Scientist: What surface does this minibinder cover on its target, a CheW-like domain-containing protein from Planctomycetota?

Colleague: It lies across several strands, their neighbouring loops and one helix. The structures and binding outcomes here all come from computation, not measurement.

Scientist: The target is: MTTAGETAALDACCFIVAGHHFAVESGCVEEILRGGRPTRVPLAPPEVSGVLHLRGRIVPVIDMRRRLRLTADGAAAIHVIIRAGDEWYDLLVDDVLGVQSFPRGRIEEPGGDGLHDPRVGVVADDGHLVHLLDPQRIVQPLFRQRTSPVITHGASHVGSVA

The starting binder, our first template, is: SISIFDLKDEVYLIILSIPYLSKREIKRYLKELIEIVREEVKKNPEDKDKKELLEDLEDLYDSIDDKNKKEIKEKFQKIFKKHMARQ

A model of the two together, with the target as the first chain:
Amino acid sequence: MTTAGETAALDACCFIVAGHHFAVESGCVEEILRGGRPTRVPLAPPEVSGVLHLRGRIVPVIDMRRRLRLTADGAAAIHVIIRAGDEWYDLLVDDVLGVQSFPRGRIEEPGGDGLHDPRVGVVADDGHLVHLLDPQRIVQPLFRQRTSPVITHGASHVGSVA
Amino acid sequence: SISIFDLKDEVYLIILSIPYLSKREIKRYLKELIEIVREEVKKNPEDKDKKELLEDLEDLYDSIDDKNKKEIKEKFQKIFKKHMARQ
């Protein structure tokens, strides 16, 4: 029963970033919020736009447009809270489409070979490609900065306003 | 000015980053945080809580080369807890 995708399906939370369809396994999604303004953290990695304070947790907000190197008009406003390891992260996305089930046999290898590529699969669905992302692959590279700090110097500017 | 409570988010994100950074990169981020806190102490020299935070961060900075990354993370976590619990 383990060889056919028809006997095993992946339930995934599907969302939109810059007009493209993505998904994460629904089992890692803790919560979806429509609205909420991140608190800025000037020294955070560039793809981390701030944090949410959620039920006593500090939850880093990942700007998925920046993480995926995509551009779009307007502001992203939907927060998909996920677990990656023992930590919670907030995927800031453009829209959420809901949970969909994909037969595992229909999930193909992604075509990319980038070291920081978060994709683990691709599936065709009703005229769209859905890119399946792995939470650990989304977050780990953001905290591996090897260059000079590319930290917004808002802290130095904030220090001048008392 | 920036409250100690607002600075906890900076410390937390550094803590999350430690497994993925070299000690040199950790020192660089800690130096940037120290400069922020130092400027806040200049603005409010009577703020004992920020002065104590500054001292703790400077002590960690000066000792980083003598620690492995696990010890550095534990020290950051102690600093975070100490200053958050004083609220």
């Amino acid at each position: 029963m383990t060889t056919a995708g028809e006997t095993a399906a992946l339930d995934a939370c599907c969302f939109i970033v810059a007009g493209h369809h993505f998904a994460v396994e629904s089992g890692c999604v803790e919560e979806i919020l429509r609205g909420g303004r991140p608190t800025r953290v000037p020294l955070a990695p560039p793809e981390v736009s701030g944090v949410l304070h959620l039920r006593g947790r500090i939850v880093p907000v990942i700007d998925m447009r920046r993480r995926l190197r995509l551009t779009a008009d307007g502001a992203a406003a939907i927060h998909v809270i996920i677990r990656a390891g023992d930590e919670w992260y907030d995927l800031l996305v453009d829209d959420v489409l809901g949970v969909q089930s994909f037969p595992r046999g229909r999930i193909e290898e992604p075509g990319g070979d980038g070291l920081h590529d978060p994709r683990v699969g691709v599936v065709a669905d009703d005229g769209h490609l859905v890119h399946l992302l792995d939470p650990q692959r989304i977050v780990q590279p953001l905290f591996r900065q090897r260059t000079s700090p590319v930290i917004t110097h808002g802290a130095s500017h904030v220090g001048s306003v008392a | 000015s920036i409250s100690i409570f607002d600075l906890k988010d900076e410390v937390y994100l550094i803590i999350l980053s430690i497994p993925y950074l070299s000690k040199r990169e950790i020192k660089r981020y800690l130096k940037e945080l120290i400069e922020i806190v130092r400027e806040e102490v200049k603005k409010n020299p009577e703020d004992k809580d920020k002065k104590e935070l500054l001292e703790d961060l400077e002590d960690l900075y000066d000792s980083i080369d003598d620690k492995n990354k696990k010890e550095i993370k534990e020290k950051f976590q102690k600093i975070f807890k100490k200053h958050m619990a004083r609220q």

What does the binder mutation D9A do?

Colleague: D9, in helix 1, touches target V51 and hydrogen-bonds to H53. The variant is a better predicted binder and becomes the template. The binder shifts: A9 meets target V51 and I58, binder M84 reaches target G56, and binder L21 eases off target R144 and Q145. A methyl group probably suits this nonpolar patch better than a charge.

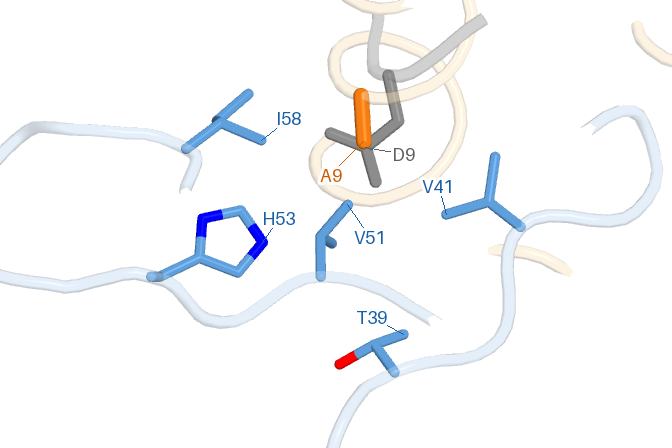
D9A, with the old side chain gray, the new one orange, and target residues including V51, H53 and I58 blue. Throughout, dashed lines are the polar contacts of just the one model drawn; a bond that most other predictions lack is treated as absent in the text.

Scientist: And S17Q?

Colleague: S17 grazes target F143. Glutamine makes a poorer predicted binder. It rests against F143 while binder M84 leaves target G56, so the extra length may disturb the fit.

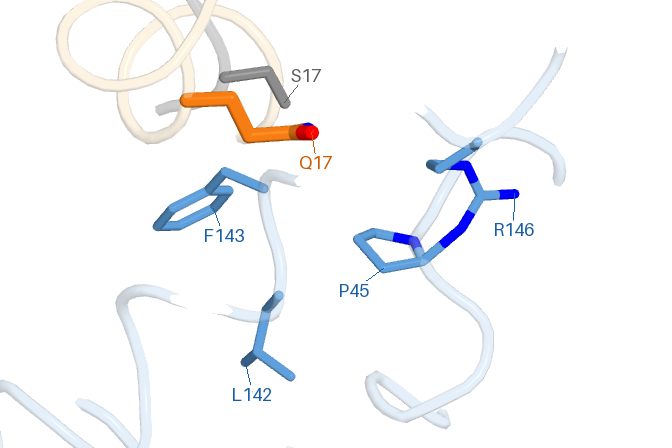
S17Q near target P45, L142, F143 and R146.

Scientist: What about L16N?

Colleague: L16 sits against target E87, Y89 and F143. This is a much poorer predicted binder, with no reliable bound arrangement. A polar amide is probably a bad substitute for leucine beside those aromatic rings.

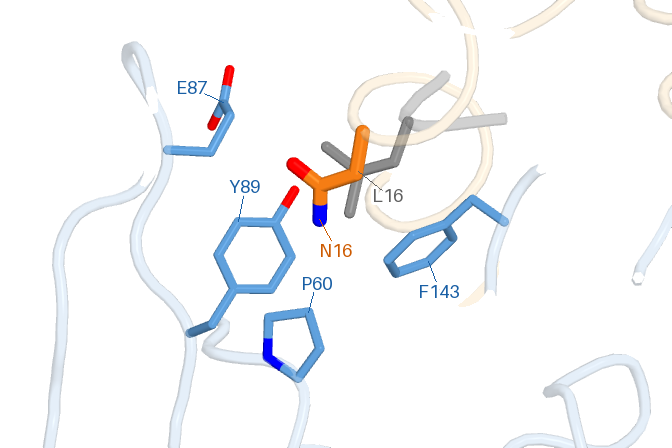
L16N with target P60, E87, Y89 and F143.

Scientist: Y20K together with Y29R?

Colleague: Y20 lies against target Q140, F143 and R144. Binder Y29, in helix 2, touches target L43 and hydrogen-bonds to R146. The pair gives a far poorer predicted binder that cannot be placed with confidence. Trading rings for positive charges near target arginines may be responsible, though neither mutation can be singled out.

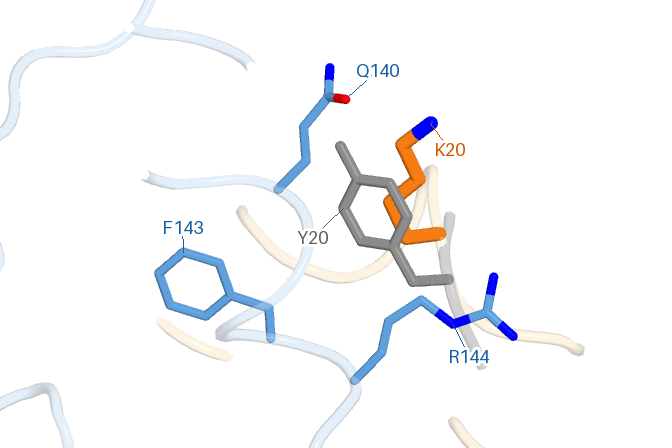
Y20K beside target Q140, F143 and R144.

Scientist: How about R28I with I36V?

Colleague: Both are in helix 2, where R28 brushes target S148 and V150, and I36 contacts target L43. Predicted binding is about unchanged. I28 meets target I151, while V36 draws back from target L43 and binder L33 moves against it, perhaps compensating.

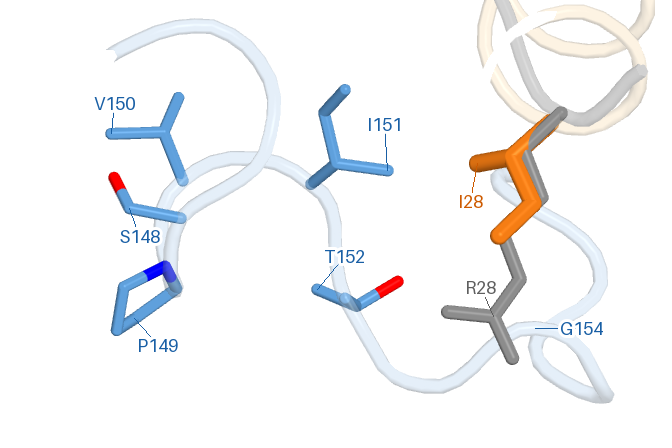
R28I near target S148, V150 and I151.

Scientist: L21Y?

Colleague: L21, in the loop after helix 1, only skims target F143, R144 and T147. The variant is a poorer predicted binder. Tyrosine reaches target R144 and R146, but binder M84 loses target G56. The bulkier ring may nudge the binder out of position.

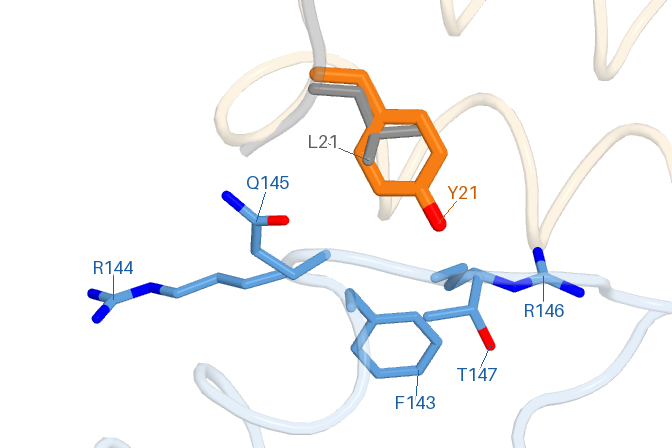
L21Y with target F143, R144, R146 and T147.

Scientist: What happens with D6Q?

Colleague: D6, early in helix 1, touches target T39. The result is a much better predicted binder and the new template. Q6 keeps that contact and hydrogen-bonds to the backbone of target R40, while binder F5 settles onto target T39 and V51. A neutral side chain probably sits more easily against this loop than a carboxylate.

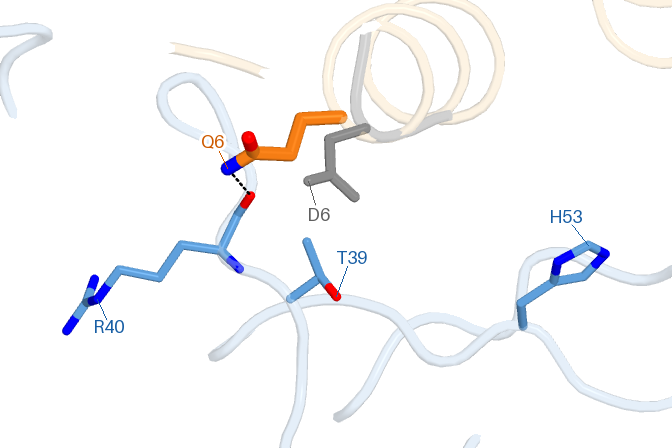
D6Q beside target T39, R40 and H53.

Scientist: And Y12F?

Colleague: Y12 covers target I58 and P60 and hydrogen-bonds to E87. This is a comparable predicted binder, so the template keeps tyrosine. Phenylalanine touches all three without the hydrogen bond, suggesting that the hydroxyl adds little.

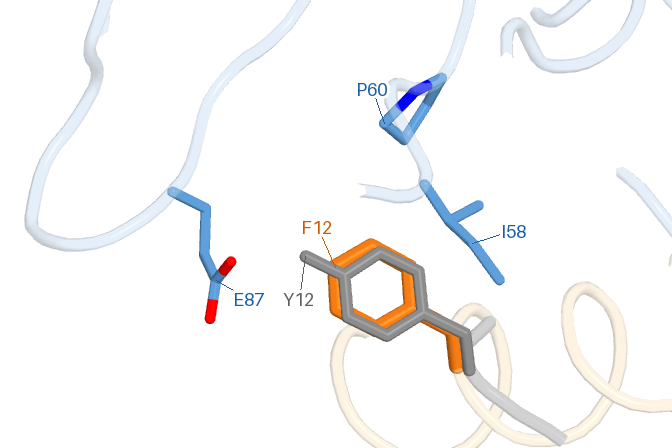
Y12F with target I58, P60 and E87.

Scientist: E10K combined with L21F?

Colleague: E10 contacts target V41 and L43, hydrogen-bonding to the latter's backbone. Binder L21 grazes target F143, R144 and R146. Together the mutations make a far poorer predicted binder. K10 retains only V41, F21 meets R144, and binder Y29 loses target L43 and R146. Either the positive charge or another ring at position 21 could be responsible.

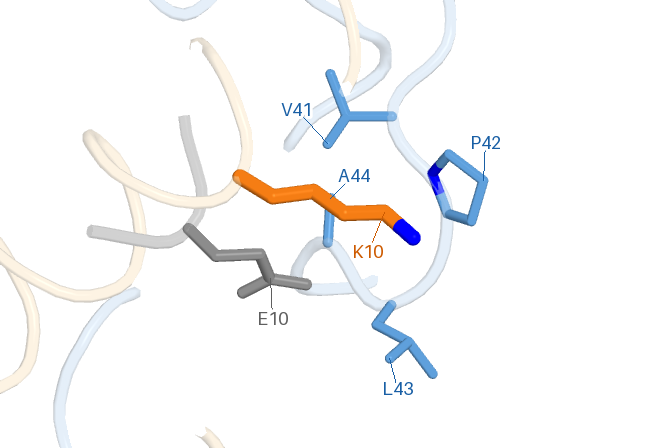
E10K near target V41, P42, L43 and A44.

Scientist: What does Y12N do?

Colleague: It replaces the tyrosine lying over target I58 and P60 and bonded to E87. The variant is a much poorer predicted binder. N12 hydrogen-bonds to the I58 backbone but gives up the packing. Since phenylalanine is tolerated, the ring's broad nonpolar face is probably what counts.

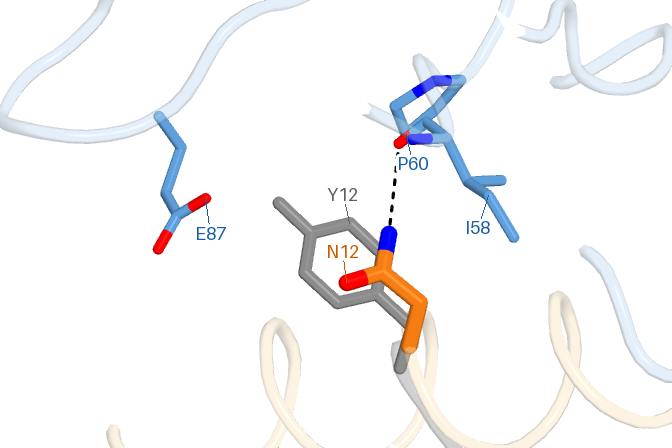
Y12N with target I58, P60 and E87.

Scientist: K8I with E10A?

Colleague: K8 brushes target I58, and E10 has its contacts with target V41 and L43. This pair yields a better predicted binder, and both mutations enter the template. I8 still only brushes I58, while A10 meets target P42. Binder A9, E32 and M84 gain target V41, L43 and H53 respectively, though binder Y29 leaves L43. A less charged helix may seat more snugly, but the credit cannot be divided.

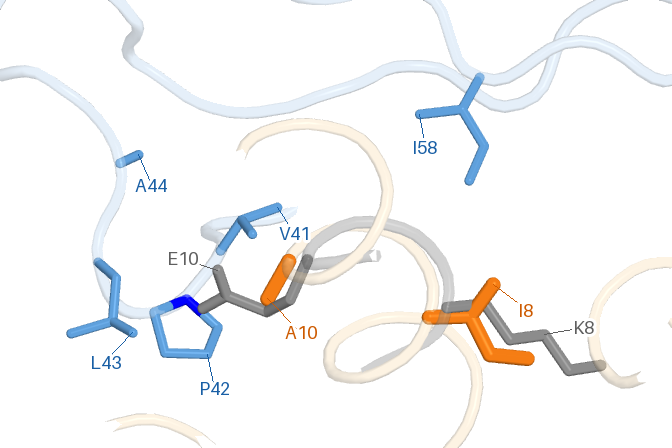
E10A and K8I with target V41, P42, L43 and I58.

Scientist: How about E25Y?

Colleague: E25, in helix 2, has no lasting target contact. Predicted binding stays about level. Tyrosine reaches target Q145 and binder Y29 regains target L43, but these contacts seem to add little.

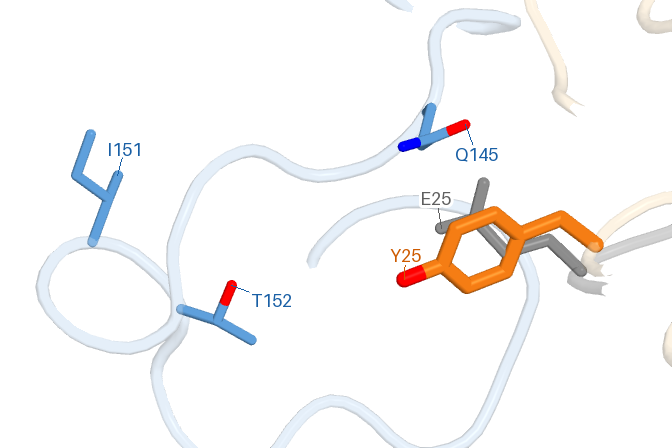
E25Y near target Q145, I151 and T152.

Scientist: R28D?

Colleague: In this template, R28 makes no consistent contact with the target. Reversing its charge gives a similar predicted binder. D28 also stays clear, and a new salt bridge between binder E32 and target R146 brings no evident benefit.

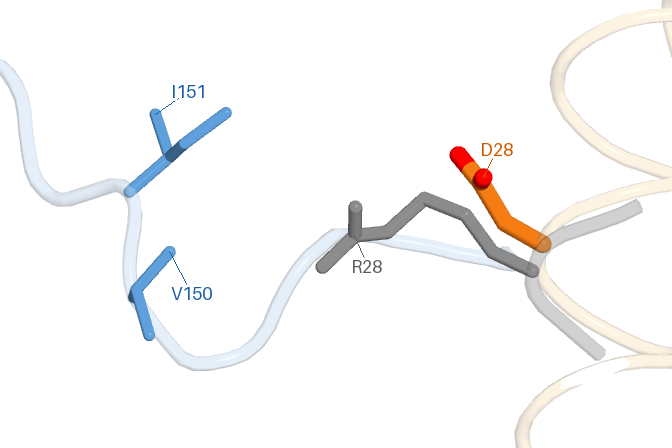
R28D with target V150 and I151.

Scientist: And Y20F with R28K?

Colleague: Y20 rests on target Q140, F143 and R144, while binder R28 is free. The variant is neither a better nor a poorer predicted binder. F20 keeps the same partners and K28 has none, so the ring appears sufficient at position 20.

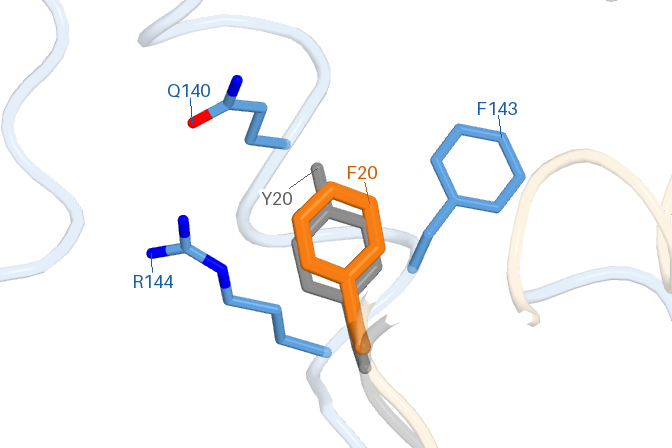
Y20F beside target Q140, F143 and R144.

Scientist: What about Q6H?

Colleague: Q6 touches target T39 and bonds to the R40 backbone. Histidine leaves predicted binding much the same. It keeps T39 without that hydrogen bond, and binder I36 gains target P42. Glutamine's advantage over aspartate may therefore owe more to removing the negative charge than to the bond.

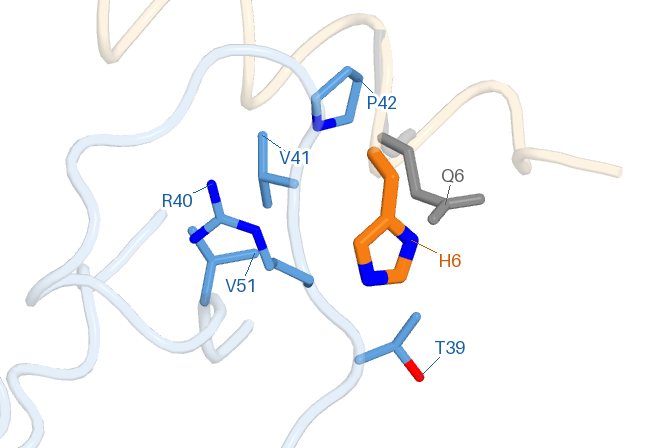
Q6H near target T39, R40 and P42.

Scientist: F80N?

Colleague: F80, in helix 4, leans on target I58. This is a roughly equivalent predicted binder. N80 hardly reaches I58, and binder A9 loses it too. Helix 1 perhaps still covers enough of I58 through Y12.

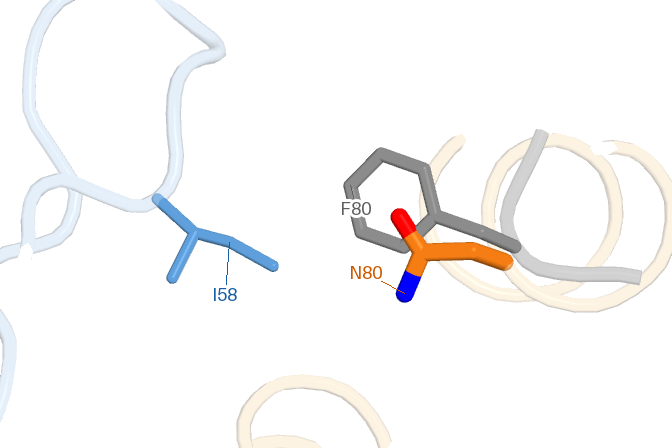
F80N beside target I58.

Scientist: And R28A?

Colleague: R28 has no stable partner on the target, and with alanine predicted binding hardly moves. A28 has none either, although binder L21 gains target R146 and binder Y29 gains target L43. Position 28 seems too peripheral to matter much.

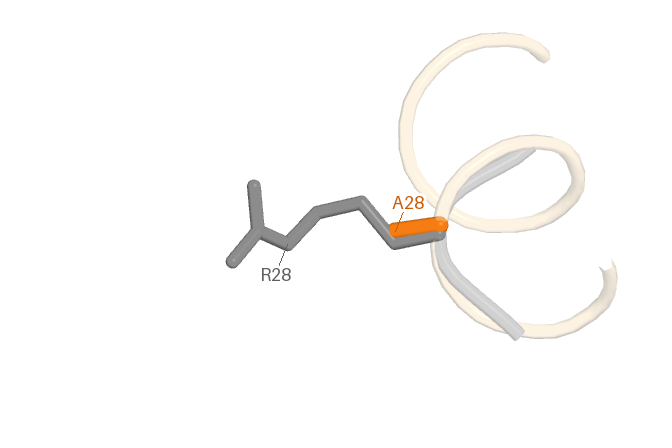
R28A, with the old binder laid onto the new pose and no target residue close enough to draw.

Scientist: Which variant comes out best overall?

Colleague: The template carrying D6Q, K8I, D9A and E10A. It is a far better predicted binder than the start, with a confidently modelled interface. Its sequence is: SISIFQLIAAVYLIILSIPYLSKREIKRYLKELIEIVREEVKKNPEDKDKKELLEDLEDLYDSIDDKNKKEIKEKFQKIFKKHMARQ

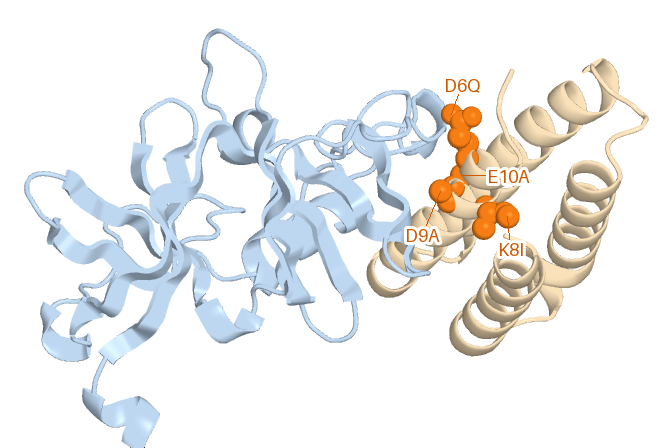
The final complex, with the target pale blue, the binder pale orange and side chains that differ from the start as orange spheres.

Scientist: So what does this target want from a binder?

Colleague: The predictions favor a largely nonpolar face on helix 1. That means a neutral polar residue at position 6 against target T39, alanine at 9 against target V41, V51 and I58, and an aromatic ring at 12 over target I58 and P60. They also favor leucine at 16 beside target Y89 and F143, and accept tyrosine or phenylalanine at 20 along the target helix. Binder I8 and A10 are supported only as a pair, and binder F5 and L13 line the interface but are untested.

The changes to avoid, by these predictions, are aspartate at 6 or 9, asparagine at 12 or 16, glutamine at 17 and tyrosine at 21, along with the pairs Y20K with Y29R and E10K with L21F. Positions 25, 28 and 80 appear more forgiving.